# Designing a minibinder against FabG

The target is bacterial 3-oxoacyl-[acyl-carrier-protein] reductase, FabG.

Target sequence: MEFRGKVVVITGSSKGIGREIALEFSNKGAVVVVNGRNRAEVQKVEDEISNNGGISLGIAADVTKKTEVENLFRSVIDKYGKVDILINNAGGDSGSKTVEDLTEEEWDSVINRNLKSVFLCSKAVIKNFKRQKQGRIINIASQAGRAISILGGPHYAAAKAGVIGFTKHLARELVHYGVTVNSIAPGIVISGEKLKDEWNSHTEEEQNKILEDIPLKRLGTNAEIAKAVLFLASEDSSYIVGACLDVNGGRWML

Starting binder: SRAIRRARNRQLIALQDYADLTNGADGEFGEDGPAGQRLYRRFRRLMRRNMRALRRAEREERRRQ

This is the structural model for those sequences.
Amino acid sequence: MEFRGKVVVITGSSKGIGREIALEFSNKGAVVVVNGRNRAEVQKVEDEISNNGGISLGIAADVTKKTEVENLFRSVIDKYGKVDILINNAGGDSGSKTVEDLTEEEWDSVINRNLKSVFLCSKAVIKNFKRQKQGRIINIASQAGRAISILGGPHYAAAKAGVIGFTKHLARELVHYGVTVNSIAPGIVISGEKLKDEWNSHTEEEQNKILEDIPLKRLGTNAEIAKAVLFLASEDSSYIVGACLDVNGGRWML
Amino acid sequence: SRAIRRARNRQLIALQDYADLTNGADGEFGEDGPAGQRLYRRFRRLMRRNMRALRRAEREERRRQ
Repeated sequence: MEFRGKVVVITGSSKGIGREIALEFSNKGAVVVVNGRNRAEVQKVEDEISNNGGISLGIAADVTKKTEVENLFRSVIDKYGKVDILINNAGGDSGSKTVEDLTEEEWDSVINRNLKSVFLCSKAVIKNFKRQKQGRIINIASQAGRAISILGGPHYAAAKAGVIGFTKHLARELVHYGVTVNSIAPGIVISGEKLKDEWNSHTEEEQNKILEDIPLKRLGTNAEIAKAVLFLASEDSSYIVGACLDVNGGRWML
Repeated sequence: SRAIRRARNRQLIALQDYADLTNGADGEFGEDGPAGQRLYRRFRRLMRRNMRALRRAEREERRRQ
């Protein structure tokens, strides 16, 4: 199995794309560390992996908190001796406001969840990666880091642009240790039931009109994003350094 | 036309934004949490508004032809 013996930590992996990444790594033989703030949701993914014969460790932790991040990675290293692959997927936002109307608290909340968490988790693995002379970091970015967002706010856009920039700089720091750092900007993906229900509430004609500017003429799947992540985590991507891979059905080409 | 392209692009941005903003989210920001539910309601309203705008733009384009 391609990832047999690899220890993979995936932040924000109790639902959606993060859950799918965890399942795909487990199906390839990895030991998967599942993370989220809700213990019951984390446990559910742990149980799914166990029921399919995989090995996982579920850790409820808020990855915006330094001490909780330190404890998460200490637990992983104590149990498995290493981390081979880190997927920074934790994130989210409550919606848009203008810069004038944003509070510092709202700003800090989104910056911490979407950018500081990437820094804290990456920092937690760097010494081990350097010692090992091997490692992979894949950061889940966003189109909002490169372009206009309507539902997201300026703080979300700033955080996701920061992820892209952070990826480049850390990639330069770590490349001569045999470690690569890359990011993915997902396109429009049917990530869960609410998006699926909204999409399916449109007629086929309405859907086709919306899809006009996507060359593949369809929305993506969680599995399609997860497979791109697995590729960037594999040895097959060893010459890809500091990239932001757009996985979007051709919606835009940078 | 410019109006049709603008209306269609707004639909795609709304879909993209919802997918992005819910990815990796949990607790109050998860789809079942209070912030996530508020986001979903805004998303639904935006999709309906944008679809109406697209239909208007298409009707206007047909009248000019």

All structures and binding effects here are predictions, not measurements, and could be mistaken.

## 1. A19S, L21M, R55E

Do the binder substitutions A19S, L21M and R55E improve predicted binding? No, they are roughly neutral, so the starting design remains the running best. In the first helix, S19 gains a hydrogen bond to FabG's V189 backbone, while M21 keeps leucine's packing but loses its backbone bond to FabG's D93. In the second helix, E55 replaces a salt bridge to FabG's E206 with like charges. Gains and losses may cancel.

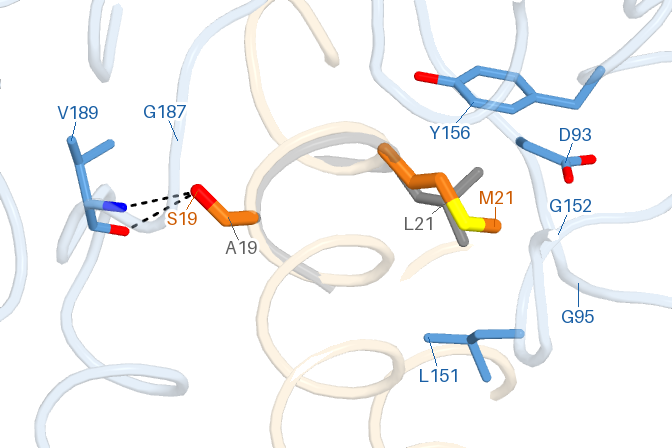
L21M and A19S near FabG's L151, Y156 and V189, with old side chains gray, new ones orange and target residues blue. These views use one predicted model apiece and draw its polar contacts as dashes; the text follows the consensus of the predictions, so the two can differ.

## 2. Y18N, R44V

How should the Y18N, R44V mutant rank against the running best? Far below it in predicted binding. Y18 originally rests against FabG's L195, and R44 pairs with its E198. Losing these contacts may matter, but the mutant cannot be placed reliably, leaving the cause uncertain.

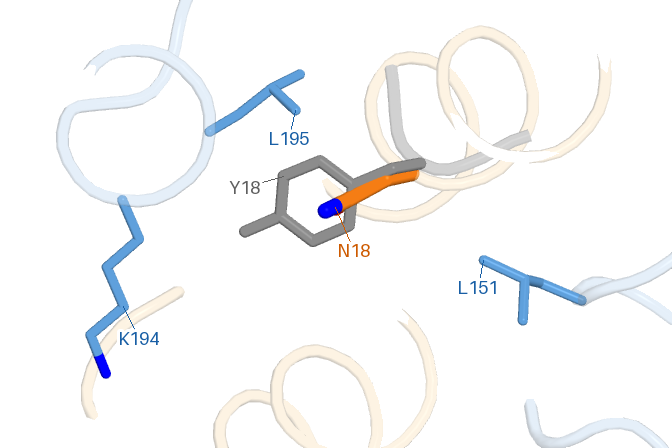
Y18N beside FabG's L151, K194 and L195.

## 3. A53L, R55H

Do A53L and R55H give FabG a stronger partner? Yes, a stronger one is predicted, and both are carried forward. H55 trades arginine's salt bridge with FabG's E206 for a hydrogen bond and packing. Position 53 makes no lasting target contact before or after. Histidine may fit better, but neither substitution is tested alone.

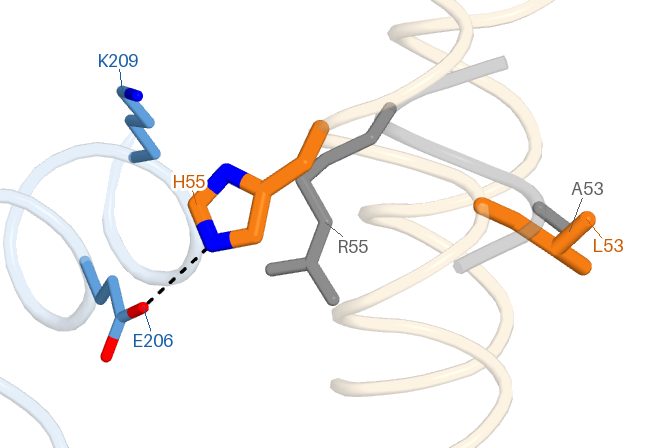
R55H and A53L with FabG's E206 and K209.

## 4. L12I, E31D, F43I

Do L12I, E31D and F43I improve predicted binding? No, they make it much worse. I12 loses leucine's contact with FabG's I214, loop residue D31 loses a backbone hydrogen bond to its K194, and I43 no longer reaches its E198. Shape and reach seem to matter even when side chains stay hydrophobic.

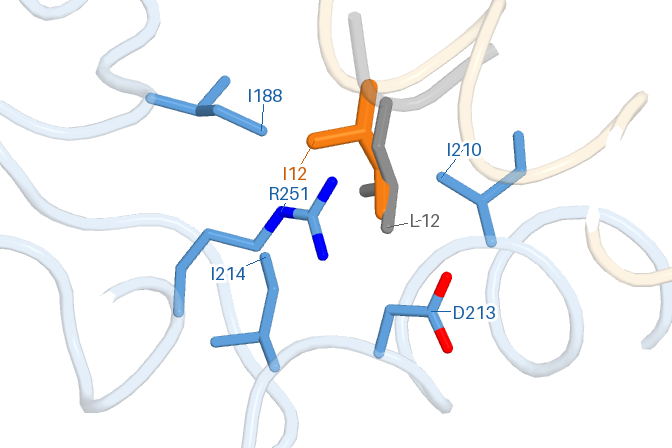
L12I among FabG's I188, I210 and I214.

## 5. L39M, L54R

Where should the L39M, L54R mutant rank in predicted binding? Level with the running best, which stays. On the second helix, M39 settles against FabG's L151. R54 gains a salt bridge to FabG's E206 but lies near its positive K209, which may offset the attraction.

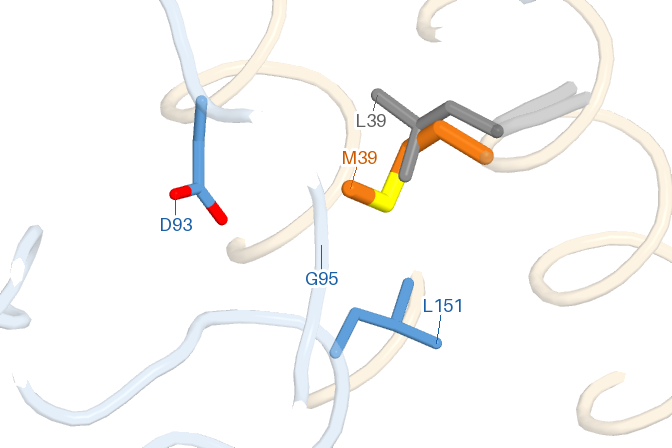
L39M near FabG's D93, G95 and L151.

## 6. L15Y, G24Y, E28M

Do L15Y, G24Y and E28M make a stronger partner? No, a far weaker one is predicted. Both tyrosines add contacts, but G24's backbone bond to FabG's G91 disappears, as does E28's salt bridge to its R37. Binder residues D20, L21 and N23 also lose hydrogen bonds, suggesting that a ring in place of glycine displaces the loop and its neighbors.

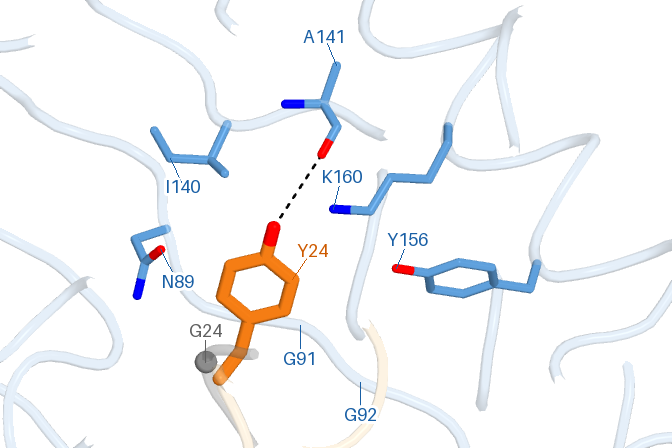
G24Y among FabG's G91, I140 and A141.

## 7. R8H, L15E, E28A

Do R8H, L15E and E28A improve predicted binding? No, it falls sharply. H8 and A28 lose the salt bridges to FabG's D213 and R37, respectively. E15 loses leucine's contact with FabG's W199 and brings a charge to a hydrophobic patch, probably a costly exchange.

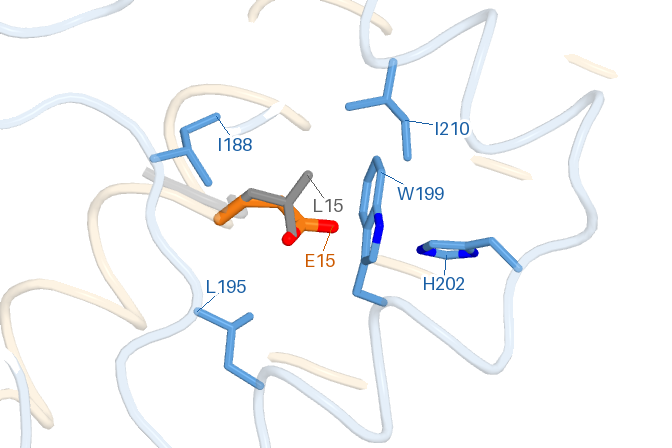
L15E near FabG's I188, L195 and W199.

## 8. L21V, F43Q

How should the L21V, F43Q mutant rank? Far below the running best in predicted binding. The shorter V21 no longer reaches FabG's L151 and G152, while polar Q43 loses the ring's packing against its E198. Both substitutions plausibly loosen the binder's hold around FabG's L151.

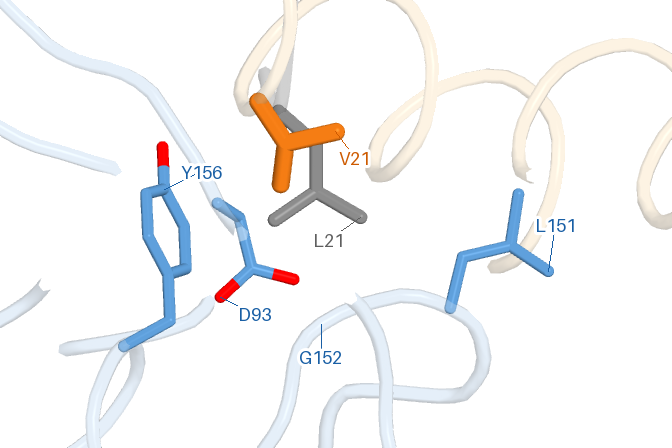
L21V with FabG's D93, L151, G152 and Y156.

## 9. D26A, E28Q, R44K

Do D26A, E28Q and R44K give FabG a stronger partner? No, an equivalent one is predicted, and they are not kept. The binder's loop gives up its salt bridges to FabG's R37, and K44 only grazes FabG's E198. These charge pairs appear dispensable, perhaps because water competes for them.

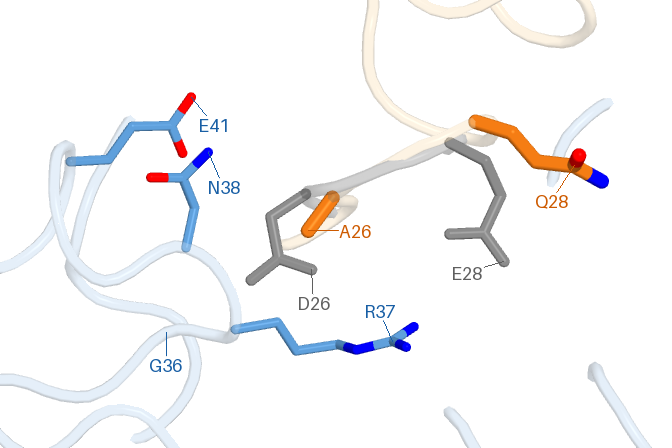
D26A and E28Q near FabG's G36 and R37.

## 10. L21N, F29G

Do L21N and F29G improve predicted binding? No, they worsen it. N21 hydrogen-bonds to FabG's S94 backbone but abandons leucine's packing, including that against its L151 and Y156. In the loop, G29 has no ring to lay against FabG's S94 and R113. The new polar contact apparently cannot replace the lost packing.

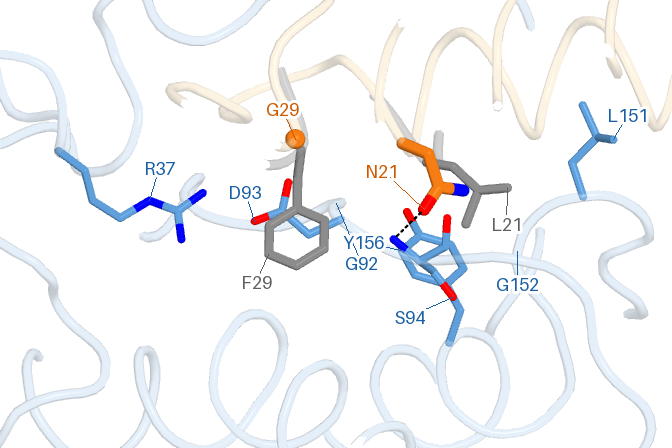
L21N and F29G near FabG's S94, L151 and Y156.

## 11. Q11R, I13V, M47K

Where should the Q11R, I13V, M47K mutant rank in predicted binding? Far below the running best. Beforehand, Q11 touches FabG's I210, I13 its S149 and I150, and M47 its E198. Added charge or reduced packing could be responsible, but no dependable bound structure emerges to show which.

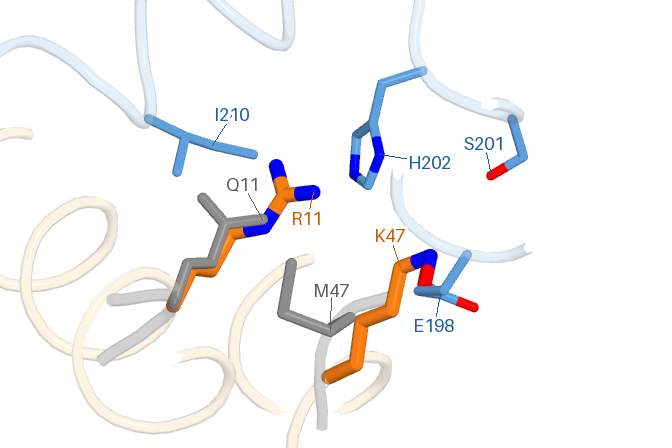
M47K and Q11R with FabG's E198, H202 and I210.

## 12. N23E, F29L

Do N23E and F29L make a stronger partner? No, a comparable one is predicted, so the running best stands. E23 still hydrogen-bonds to FabG's N89 and adds bonds to its I17 and G18 backbone, perhaps offset by the cost of burying charge. L29 preserves phenylalanine's contacts, suggesting that the ring is optional.

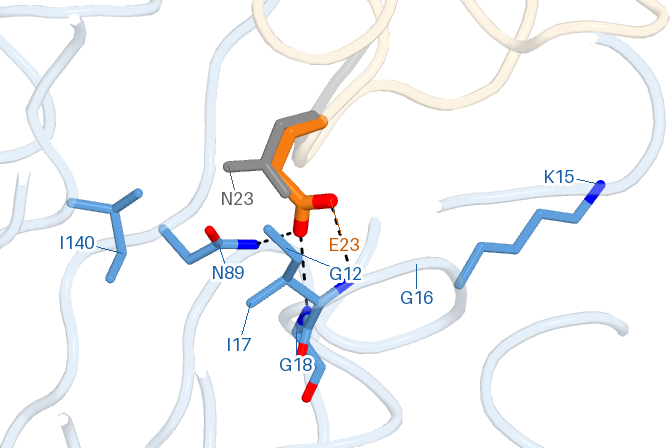
N23E beside FabG's I17, G18 and N89.

## 13. I4K, Q11M, L15M

Do I4K, Q11M and L15M improve predicted binding? Yes, and this mutant becomes the running best. M15 keeps contact with FabG's I188 and W199 and also reaches its L219. M11 offers FabG's I210 a less polar neighbor, while position 4 still makes no steady contact. Flexible, nonpolar methionine plausibly suits this surface, though the credit cannot be divided.

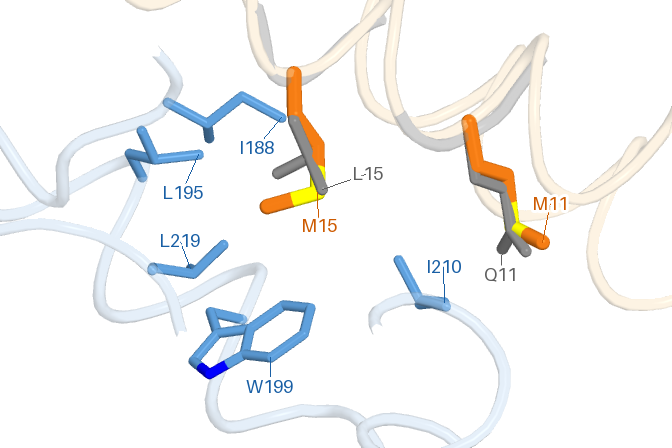
L15M and Q11M among FabG's I188, W199, I210 and L219.

## 14. Y18H, F29D

How should the Y18H, F29D mutant rank in predicted binding? Level with the running best, which is retained. H18 only brushes FabG's L195. D29 trades packing for salt bridges to FabG's R37 and R113, but binder residues D26 and E28 lose theirs, so charge pairing may simply be redistributed.

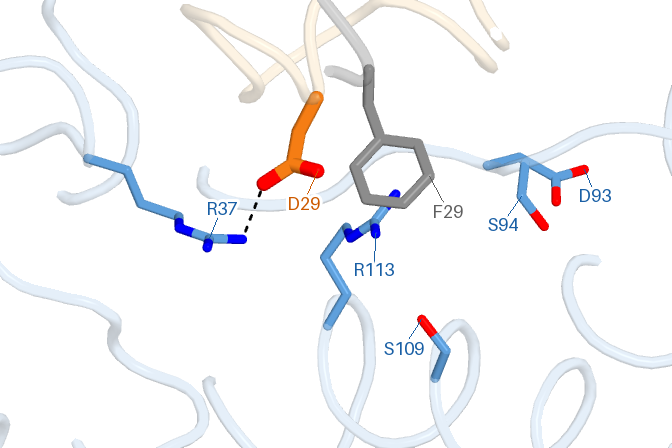
F29D near FabG's R37, S94 and R113.

## 15. Y18M, D26W

Do Y18M and D26W give FabG a stronger partner? No, a weaker one is predicted. M18 still touches FabG's L195, whereas W26 loses aspartate's bonds to its R37. Since alanine is tolerated at position 26, bulk is the likelier problem, and binder residues D20 and L21 also lose backbone hydrogen bonds.

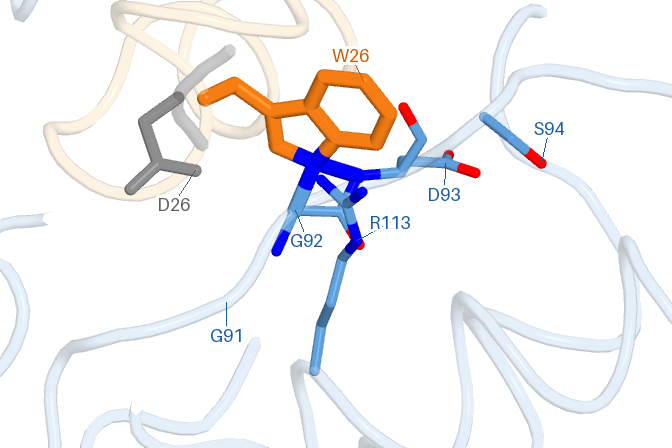
D26W near FabG's G91 and R113, with the old binder overlaid on the new pose.

## 16. R10Y, A19N

Do R10Y and A19N improve predicted binding? No, they are about neutral and are not kept. Y10 lies against FabG's I150, as arginine does. N19 adds hydrogen bonds to FabG's V189 and S191, possibly balanced by binder Q16 losing its bond to FabG's G187 and binder D32 its salt bridge to FabG's K194.

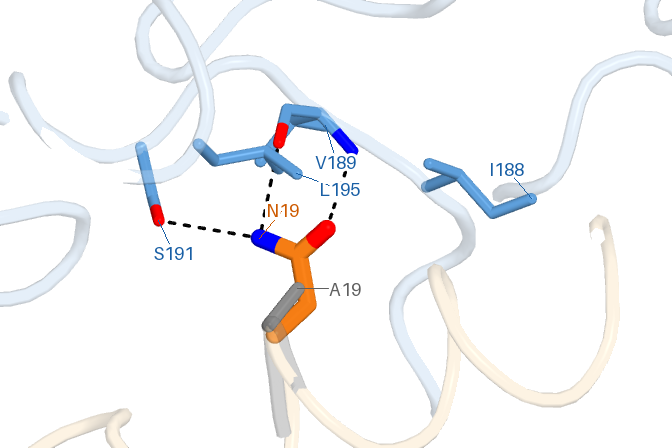
A19N beside FabG's V189 and S191.

## What FabG wants from a binder

The overall best is mutant 13, which carries I4K, Q11M, L15M, A53L and R55H and is predicted to bind far better than the start.

Final binder: SRAKRRARNRMLIAMQDYADLTNGADGEFGEDGPAGQRLYRRFRRLMRRNMRLLHRAEREERRRQ

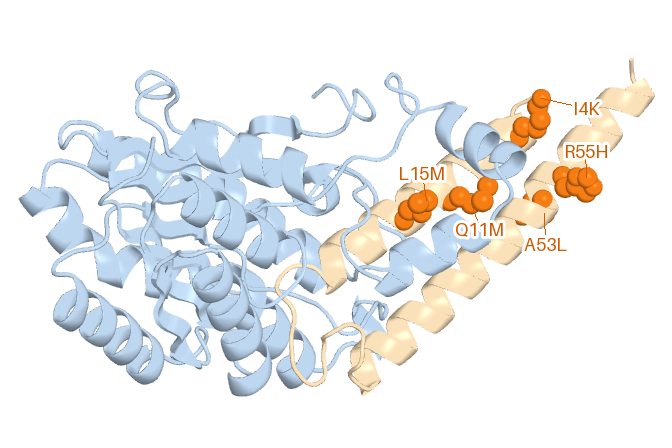
The final complex, with FabG pale blue, the binder pale orange and side chains that differ from the start as orange spheres.

The predictions favor well-fitted nonpolar side chains, although grouped substitutions make each preference an inference. On the binder's first helix, that means leucine at 12 and methionines at 11 and 15, facing FabG's patch of I188, W199, I210, I214 and L219. Around FabG's L151, they favor leucine or methionine at binder position 21 and phenylalanine at 43. Histidine at 55, paired with leucine at 53, suits the second helix.

They also favor preserving the polar contacts where the first helix meets the loop: every mutant that loses binder D20's backbone hydrogen bond to FabG's Y156 fares worse. Salt bridges to FabG's R37 look negotiable, and extra hydrogen bonds bring no assured gain. The predictions argue against bulky rings at binder positions 24 and 26, negative charge at 15, and smaller or polar side chains at 21 and 43.